# Side-chain swaps in a minibinder against a Treponema MerR-type protein

The binder covers a largely helical surface of an HTH merR-type domain-containing protein from unclassified Treponema. Its two helices start out along a strip of mostly nonpolar target side chains, bordered by charged residues and an acidic loop.

Target sequence: MMTIGEFSLRSGLGAKTLRYYDEVGLLRPARIEEKNGYRLYDEACLERARRMLIWRECGFSLDEIKLLLDASGPGENIIKAIGRQIGVLRIRRDEIDSTIRRLEEISVDLSGLKGNEPAVEGDDAPPALINRLRSISDALTTTVATLNEMLAPDREAP

Starting binder, 66 residues: SRRARLEGPLQNFQDANAALKSLRKDVDDATARGPSGSLETLAKATDALIRESKILIKRTEVLIAA

Computed backbone of the complex, before any changes:
């Protein structure tokens, strides 16, 4: 059993952070001493803290880490939970990529209004309408790219 | 927060959807004055983008709610 001070030293987590993690249910002490109210941590707490650090380094939020740690505990089931989450995120990204492809097809079709007609019969849409549609399409494409960046894991490389 | 970061993209998709619906009306007005194959192509492209913007709005709302 370790006091919060000893556990702080061994885990690398500050005592204020440890109190917050207890409050939100992310990392709770093994017991609370009835005589004095001291938080007491054990080796299982230290393993949980180490696992939490790994998840933080992978770019998961604290809320995501709580869900992952609570789902199965350490080991094989955590790896499966990560794999499932990666799969979910990949499906979402594939759907957005499909939208990007459709936007690109529309852009090509719009370019074809001027360039690939062997005989023009004066059958042109007003340029202002075409330009408005291109502007909106470009804004959608940019916003989709921004959304994709927000959904990507945040990584710090050495 | 995740909700705060996603509100910007959501607003942009909503703005694009509204702008596309306004454009669609202007394409109809131009078509009424003189139908053309170019206007028909533009209408189809605009309708496609309206559909895609609605999908993007819904997807973003699901992400915010999660």
């Amino acid at each position: 059993m370790m006091t919060i001070g000893e556990f702080s030293l061994r885990s690398g987590l500050g005592a204020k952070t440890l109190r917050y993690y207890d409050e939100v249910g992310l990392l709770r002490p093994a017991r609370i001493e009835e005589k004095n109210g001291y938080r007491l941590y054990d080796e299982a707490c230290l393993e949980r803290a180490r696992r939490m650090l790994i998840w933080r380094e992978c770019g998961f939020s604290l809320d995501e880490i709580k869900l992952l740690l609570d789902a199965s505990g350490p080991g094989e089931n955590i790896i499966k939970a990560i794999g499932r989450q990666i799969g979910v995120l990949r499906i979402r990204r594939d759907e957005i990529d499909s939208t990007i492809r459709r936007l690109e097809e529309i852009s090509v079709d719009l370019s074809g209004l001027k360039g690939n007609e062997p005989a023009v019969e004066g059958d042109d849409a007003p340029p202002a309408l075409i330009n408005r549609l291109r502007s909106i399409s470009d804004a959608l494409t940019t916003t989709v790219a921004t959304l994709n960046e927000m959904l990507a894991p945040d990584r710090e490389a050495p | 927060s995740r909700r705060a970061r996603l509100e910007g993209p959501l607003q942009n998709f909503q703005d694009a959807n509204a702008a596309l619906k306004s454009l669609r009306k202007d394409v109809d007005d131009a078509t009424a004055r003189g139908p053309s194959g170019s206007l028909e192509t533009l209408a189809k492209a605009t309708d496609a983008l309206i559909r895609e913007s609605k999908i993007l709005i819904k997807r973003t709302e699901v992400l915010i709610a999660a």

All structures and binding effects described here come from computation rather than measurement.

## 1. L56Y and A66L

Binder Leu56, in helix 2, touches target Thr99 and Val144; the terminal Ala66 has no steady partner. In this variant, predicted recognition of the target is better, and both swaps are kept. The binder shifts, setting Tyr56 against target Leu89 and Val144, and Leu66 against target Ile78. Either larger side chain may help by burying more nonpolar surface.

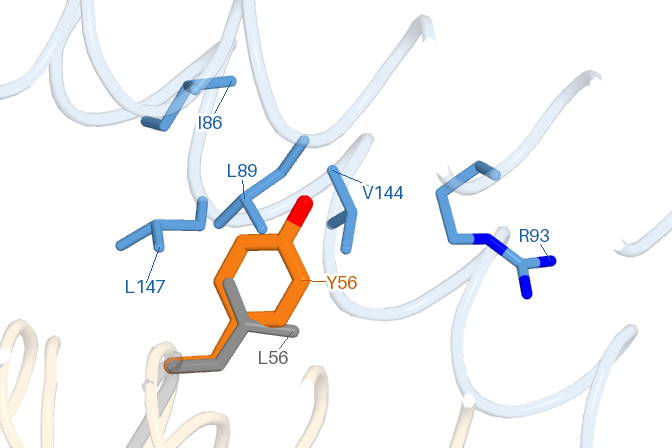
L56Y (old side chain gray, new orange) with target Ile86, Leu89, Val144 and Leu147 (blue). Dashes in these pictures mark polar contacts in a single prediction; the text goes by what most predictions agree on, which may be fewer bonds.

## 2. L42M and A48K

In helix 2, binder Leu42 nestles among target Leu103, Leu129, Ile130 and Leu133, while Ala48 meets target Ile96. The result is a far looser predicted binder than the best design so far. No reliable pose emerges; a charge beside Ile96 or altered packing at binder position 42 could be responsible.

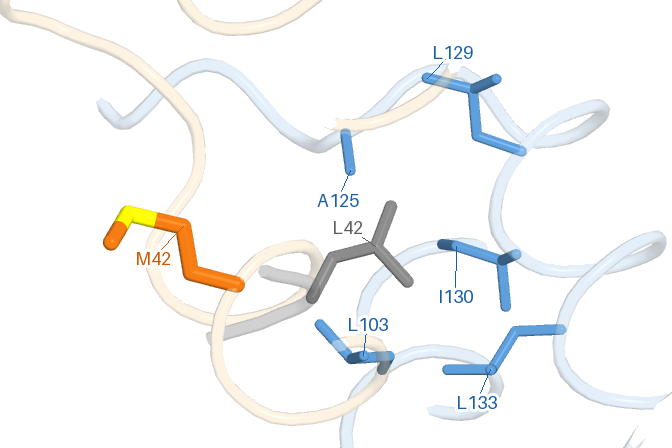
L42M, overlaid on the earlier pose, with target Leu103, Leu129, Ile130 and Leu133.

## 3. A19V and R59Y

Binder Ala19, in helix 1, touches target Ile136; Arg59, in helix 2, lies against target Phe60, Ile82 and Gln85. This variant is expected to bind far less avidly than the best design so far. Its placement is uncertain, so contacts cannot explain the loss.

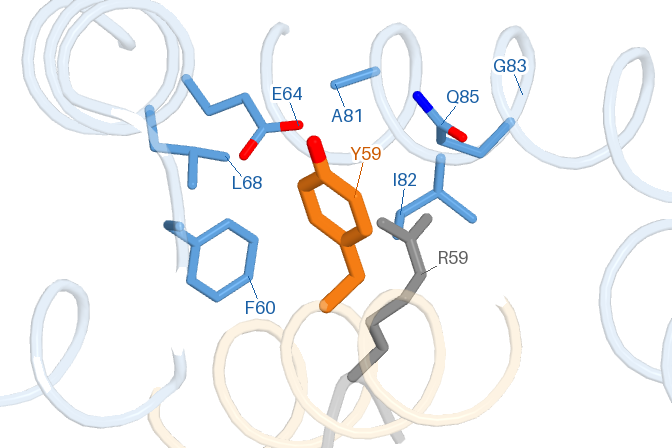
R59Y with target Phe60, Ile82 and Gln85.

## 4. E7K and A19E

Binder Glu7, in helix 1, makes no lasting contact, and Ala19 rests on target Ile136. The swaps leave a weaker predicted binder. Lys7 stays free and Glu19 still meets that isoleucine, possibly a poor neighbor for a carboxylate.

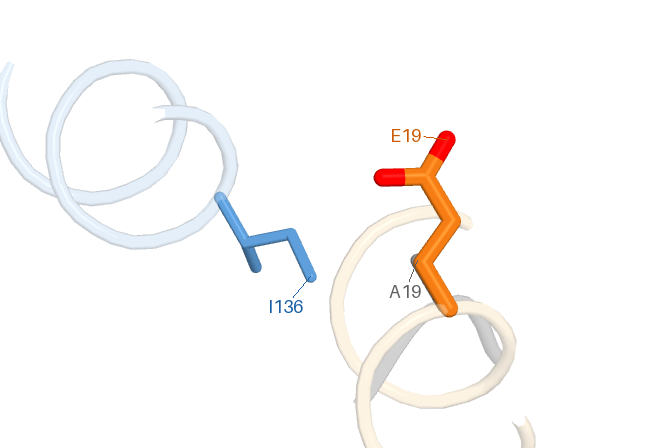
A19E with target Ile136.

## 5. L39V and L63N

At opposite ends of helix 2, binder Leu39 touches target Ala125, and Leu63 touches target Ile82 and Leu151. The variant is predicted to bind worse. In a shifted pose, Val39 keeps its partner while Asn63 retains only Leu151, suggesting that a polar amide covers this patch poorly.

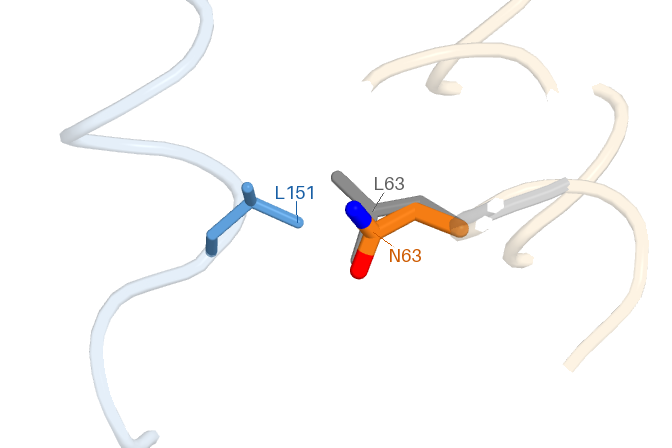
L63N with target Leu151, the old binder overlaid on the new pose.

## 6. A19Y and Y56I

Binder Ala19 contacts target Ile136, and Tyr56 spans target Leu89 and Val144. Computed recognition is much poorer. Tyr19 keeps Ile136 and hydrogen-bonds to target Arg132, but Ile56 trades both partners for target Thr99. Losing the ring's reach is a plausible cause, though neither swap is isolated.

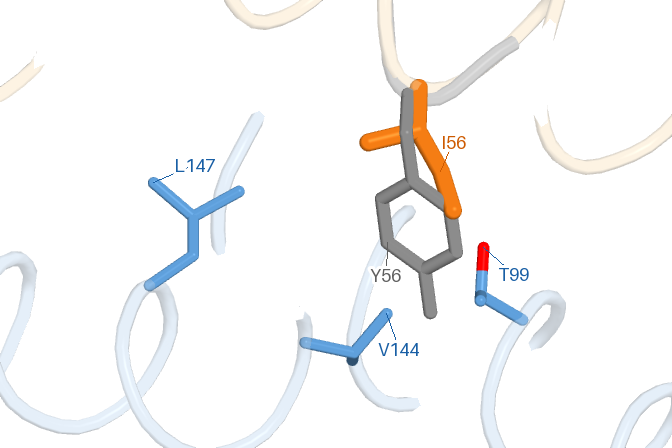
Y56I with target Thr99, Val144 and Leu147, the old binder overlaid on the new pose.

## 7. S38I and I55F

In helix 2, binder Ser38 touches target Ala125, and Ile55 touches target Leu89. The modelled result is about as tight a binder as the best design so far, and is not kept. Ile38 moves to target Ile106 and Phe55 adds target Gln85, gains perhaps offset by lost contacts with the acidic loop.

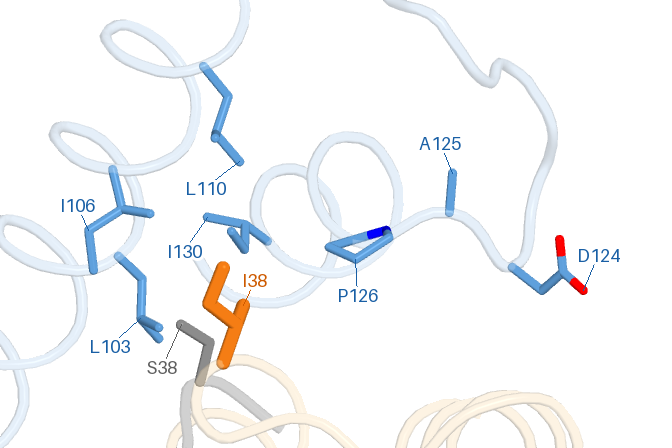
S38I with target Ile106, Asp124 and Ala125.

## 8. L39E and L49V

Binder Leu39 meets target Ala125; Leu49, midway along helix 2, sits among target Ile96, Leu133, Ser137 and Leu140. This binder is expected to hold the target far less avidly. No dependable pose is found. Valine may be too short, or glutamate may be repelled by the acidic loop.

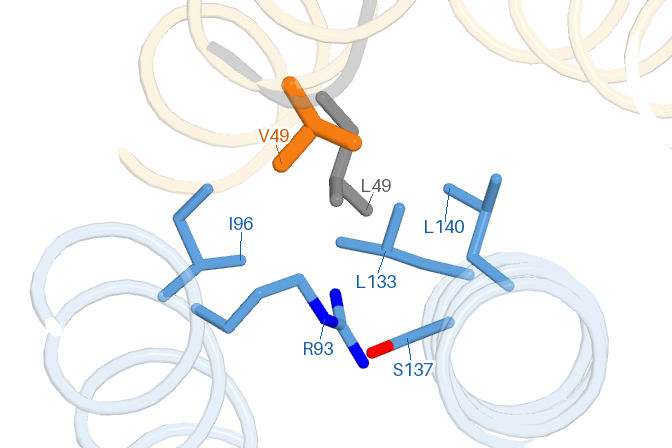
L49V, overlaid on the earlier pose, with target Ile96, Leu133, Ser137 and Leu140.

## 9. A19M and R59L

Binder Ala19 touches target Ile136, and Arg59 touches target Phe60, Ile82 and Gln85. The swaps leave a stronger predicted binder, and both are carried forward. Met19 stays on Ile136, Leu59 meets target Cys58, Ile82 and Gln85, and binder Lys58 gains a salt bridge to target Glu57. Flexible methionine may cover the isoleucine better, and leucine may suit its uncharged neighbors; their contributions cannot be separated.

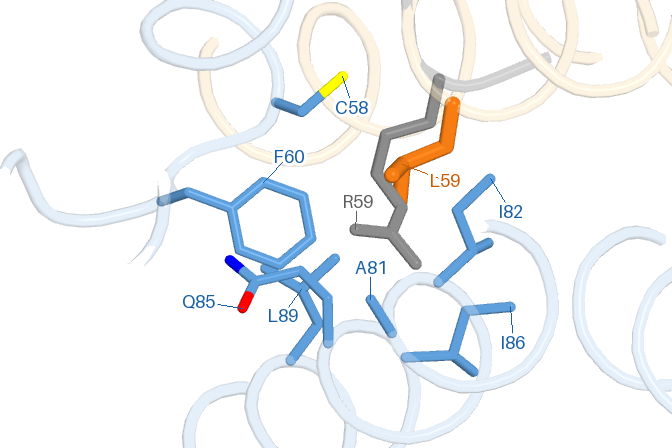
R59L with target Cys58, Phe60, Ile82 and Gln85.

## 10. R3K and L42M

Binder Arg3, in helix 1, lacks a steady partner, whereas Leu42 contacts target Leu103, Leu129, Ile130 and Leu133. The variant is predicted to bind about as well, and is not adopted. Lys3 remains free, and Met42 keeps all but Leu133. This tolerance points toward A48K as the problem in variant 2, although the background differs.

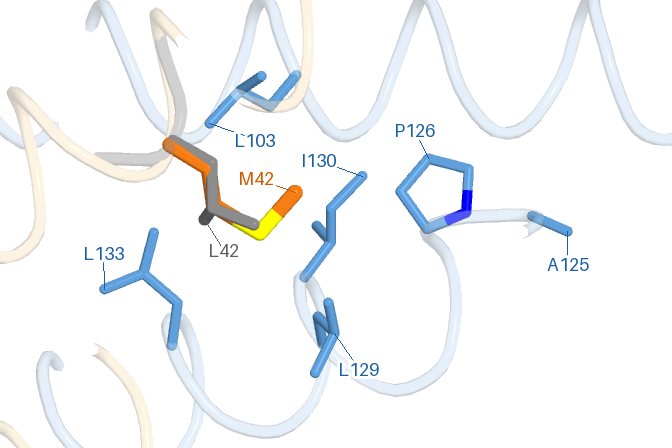
L42M with target Leu103, Leu129, Ile130 and Leu133.

## 11. S22V and L42V

Binder Ser22, in helix 1, grazes target Arg132, and Leu42 occupies the same nonpolar cluster. Predicted recognition is far poorer, with no trustworthy pose. Short, branched valine may fail to fill a space that leucine and methionine can, though S22V could contribute.

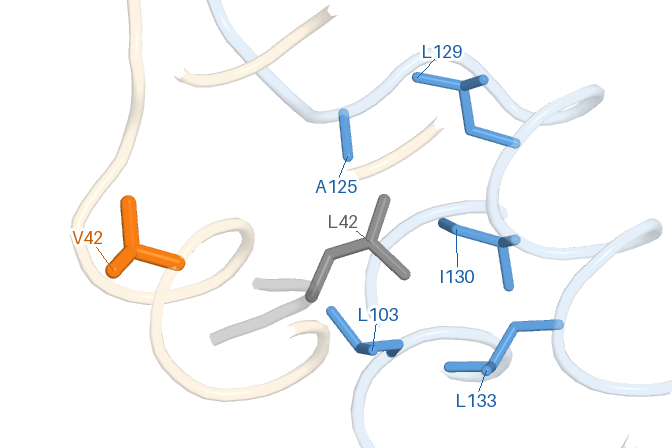
L42V, overlaid on the earlier pose, with target Leu103, Leu129, Ile130 and Leu133.

## 12. F13Y and L63E

Binder Phe13, in helix 1, lies on target Leu140, Thr143, Val144 and Leu147; Leu63 touches target Ile82 and Leu151. The result is a looser computed binder than the best design so far. Tyr13 keeps its partners and adds a hydrogen bond to the Thr143 backbone. Glu63 loses Ile82, as asparagine does, making it the likelier cause.

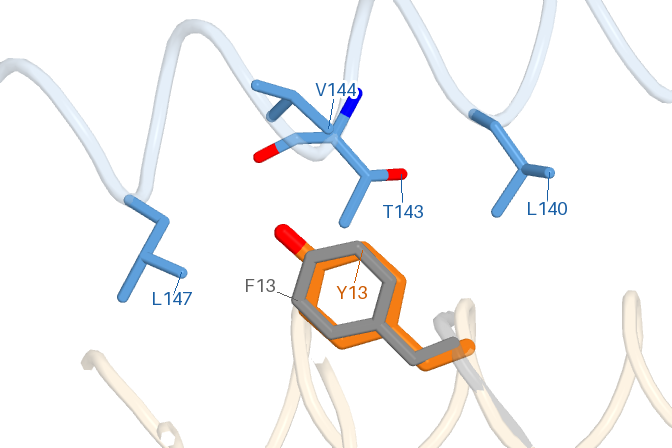
F13Y with target Leu140, Thr143, Val144 and Leu147.

## 13. Y56L and L66A

Binder Tyr56 now touches target Ile86, Leu89, Val144 and Leu147, and Leu66 touches target Ile78 and Ile79. With both starting residues restored, the design is expected to bind far less avidly. It has no well-defined pose, suggesting that one or both larger residues anchor this end.

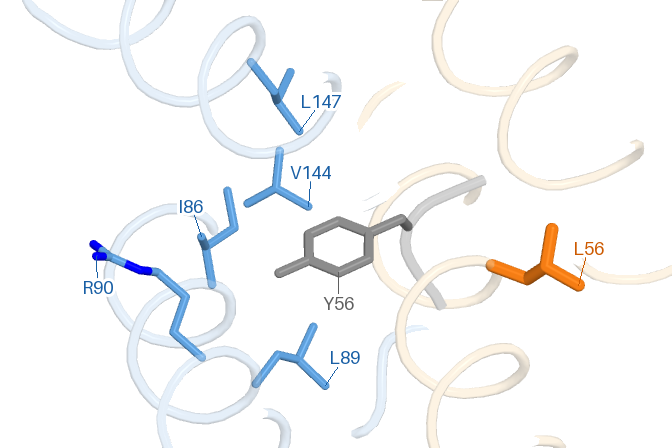
Y56L, overlaid on the earlier pose, with target Ile86, Leu89, Val144 and Leu147.

## 14. P9L and L66Q

Binder Pro9, in helix 1, meets target Met150, and Leu66 covers target Ile78 and Ile79. The swaps leave a roughly equal predicted binder and are not retained. Leu9 turns to target Thr143, Thr146 and Leu147, while Gln66 keeps Ile78. The terminus seems tolerant, unless the two effects cancel.

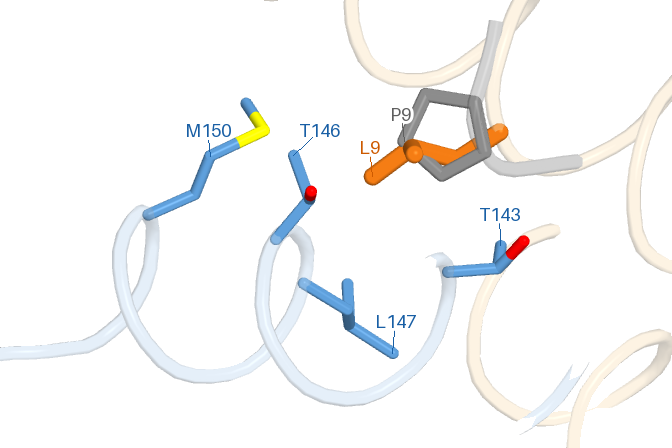
P9L with target Thr143, Thr146, Leu147 and Met150.

## 15. S36N and A48L

Binder Ser36, between the helices, brushes the target loop from Gly122 to Ala125, and Ala48 faces target Ile96. The variant is predicted to bind much worse and cannot be placed reliably. Together with variant 2, this hints that binder position 48 has little room.

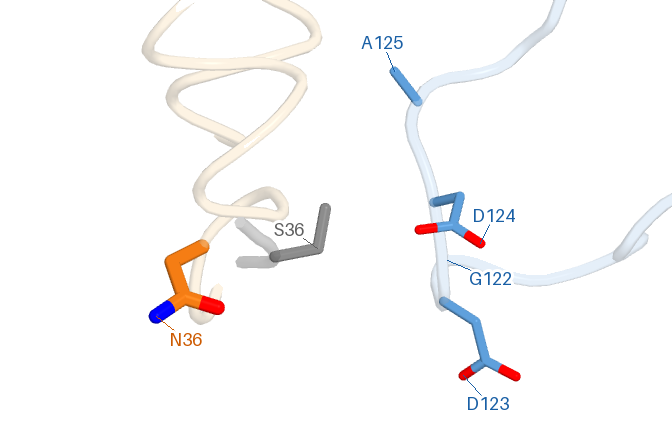
S36N, overlaid on the earlier pose, with target Gly122, Asp123, Asp124 and Ala125.

## 16. S36H and V62Y

Binder Ser36 skims the acidic loop, while Val62, in helix 2, touches target Trp55 and Ile82. Modelled recognition is far poorer. The pose shifts: His36 meets target Asp124, Tyr62 keeps only Trp55, and binder Leu66 leaves target Ile78. Extra bulk at either site may displace the binder.

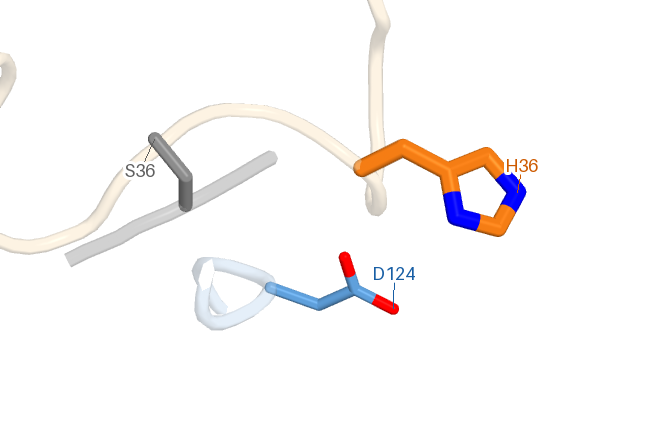
S36H with target Asp124, the old binder overlaid on the new pose.

## 17. T46R and L59E

In helix 2, binder Thr46 lightly contacts target Leu133, and Leu59 rests on target Cys58, Ile82 and Gln85. The result is a far looser predicted binder than the best design so far. The binder moves, neither new residue finds a steady partner, and salt bridges to target Arg93 and Glu57 disappear. Charge probably fits poorly at one or both sites.

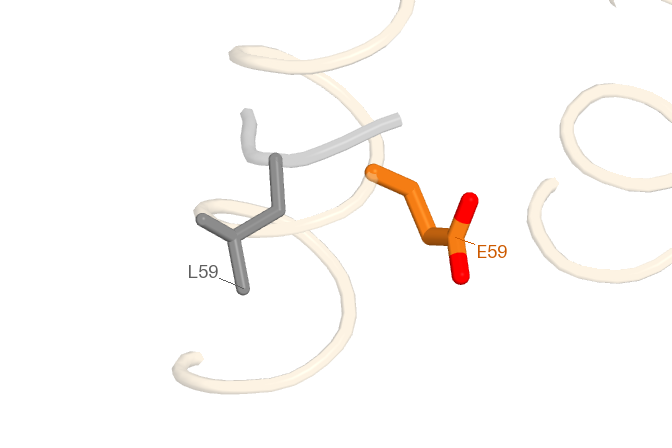
L59E, with the old binder overlaid on the new pose.

## The best design and what the target favors

Variant 9 is the best overall. It carries A19M, L56Y, R59L and A66L, and is predicted to bind far better than the start.

Final sequence: SRRARLEGPLQNFQDANAMLKSLRKDVDDATARGPSGSLETLAKATDALIRESKIYIKLTEVLIAL

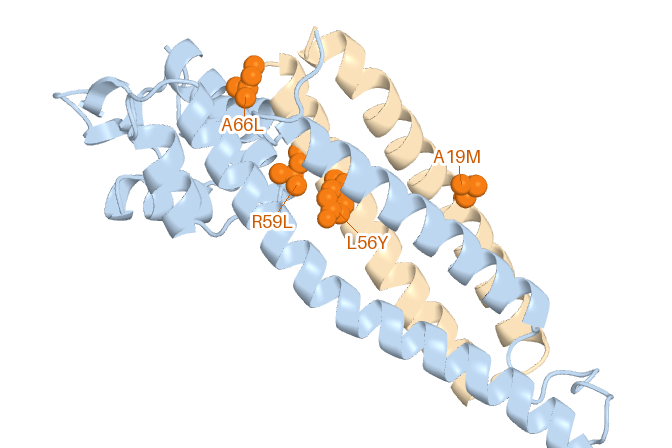
The final complex, with the target pale blue, the binder pale orange and the swapped side chains as orange spheres.

The predictions favor a long nonpolar face. On binder helix 1, aromatic Phe13 covers target Leu140, Val144 and Leu147, while Met19, Leu20 and Leu23 cover target Ile136, Leu133 and Leu129. On helix 2, they favor leucine or methionine at 42, alanine at 48, tyrosine at 56, valine at 62, and leucine at 49, 59 and 63. Terminal Leu66 reaches target Ile78, though glutamine appears acceptable there. Salt bridges flank this face, joining binder Asp26, Glu52 and Lys58 to target Arg132, Arg93 and Glu57, respectively.

Because the swaps come in pairs, rules for single positions remain inferences. The predictions argue against shortening binder residues 42, 49 or 56, enlarging 48 or 62, placing acids at 19 or 59, and making 63 polar.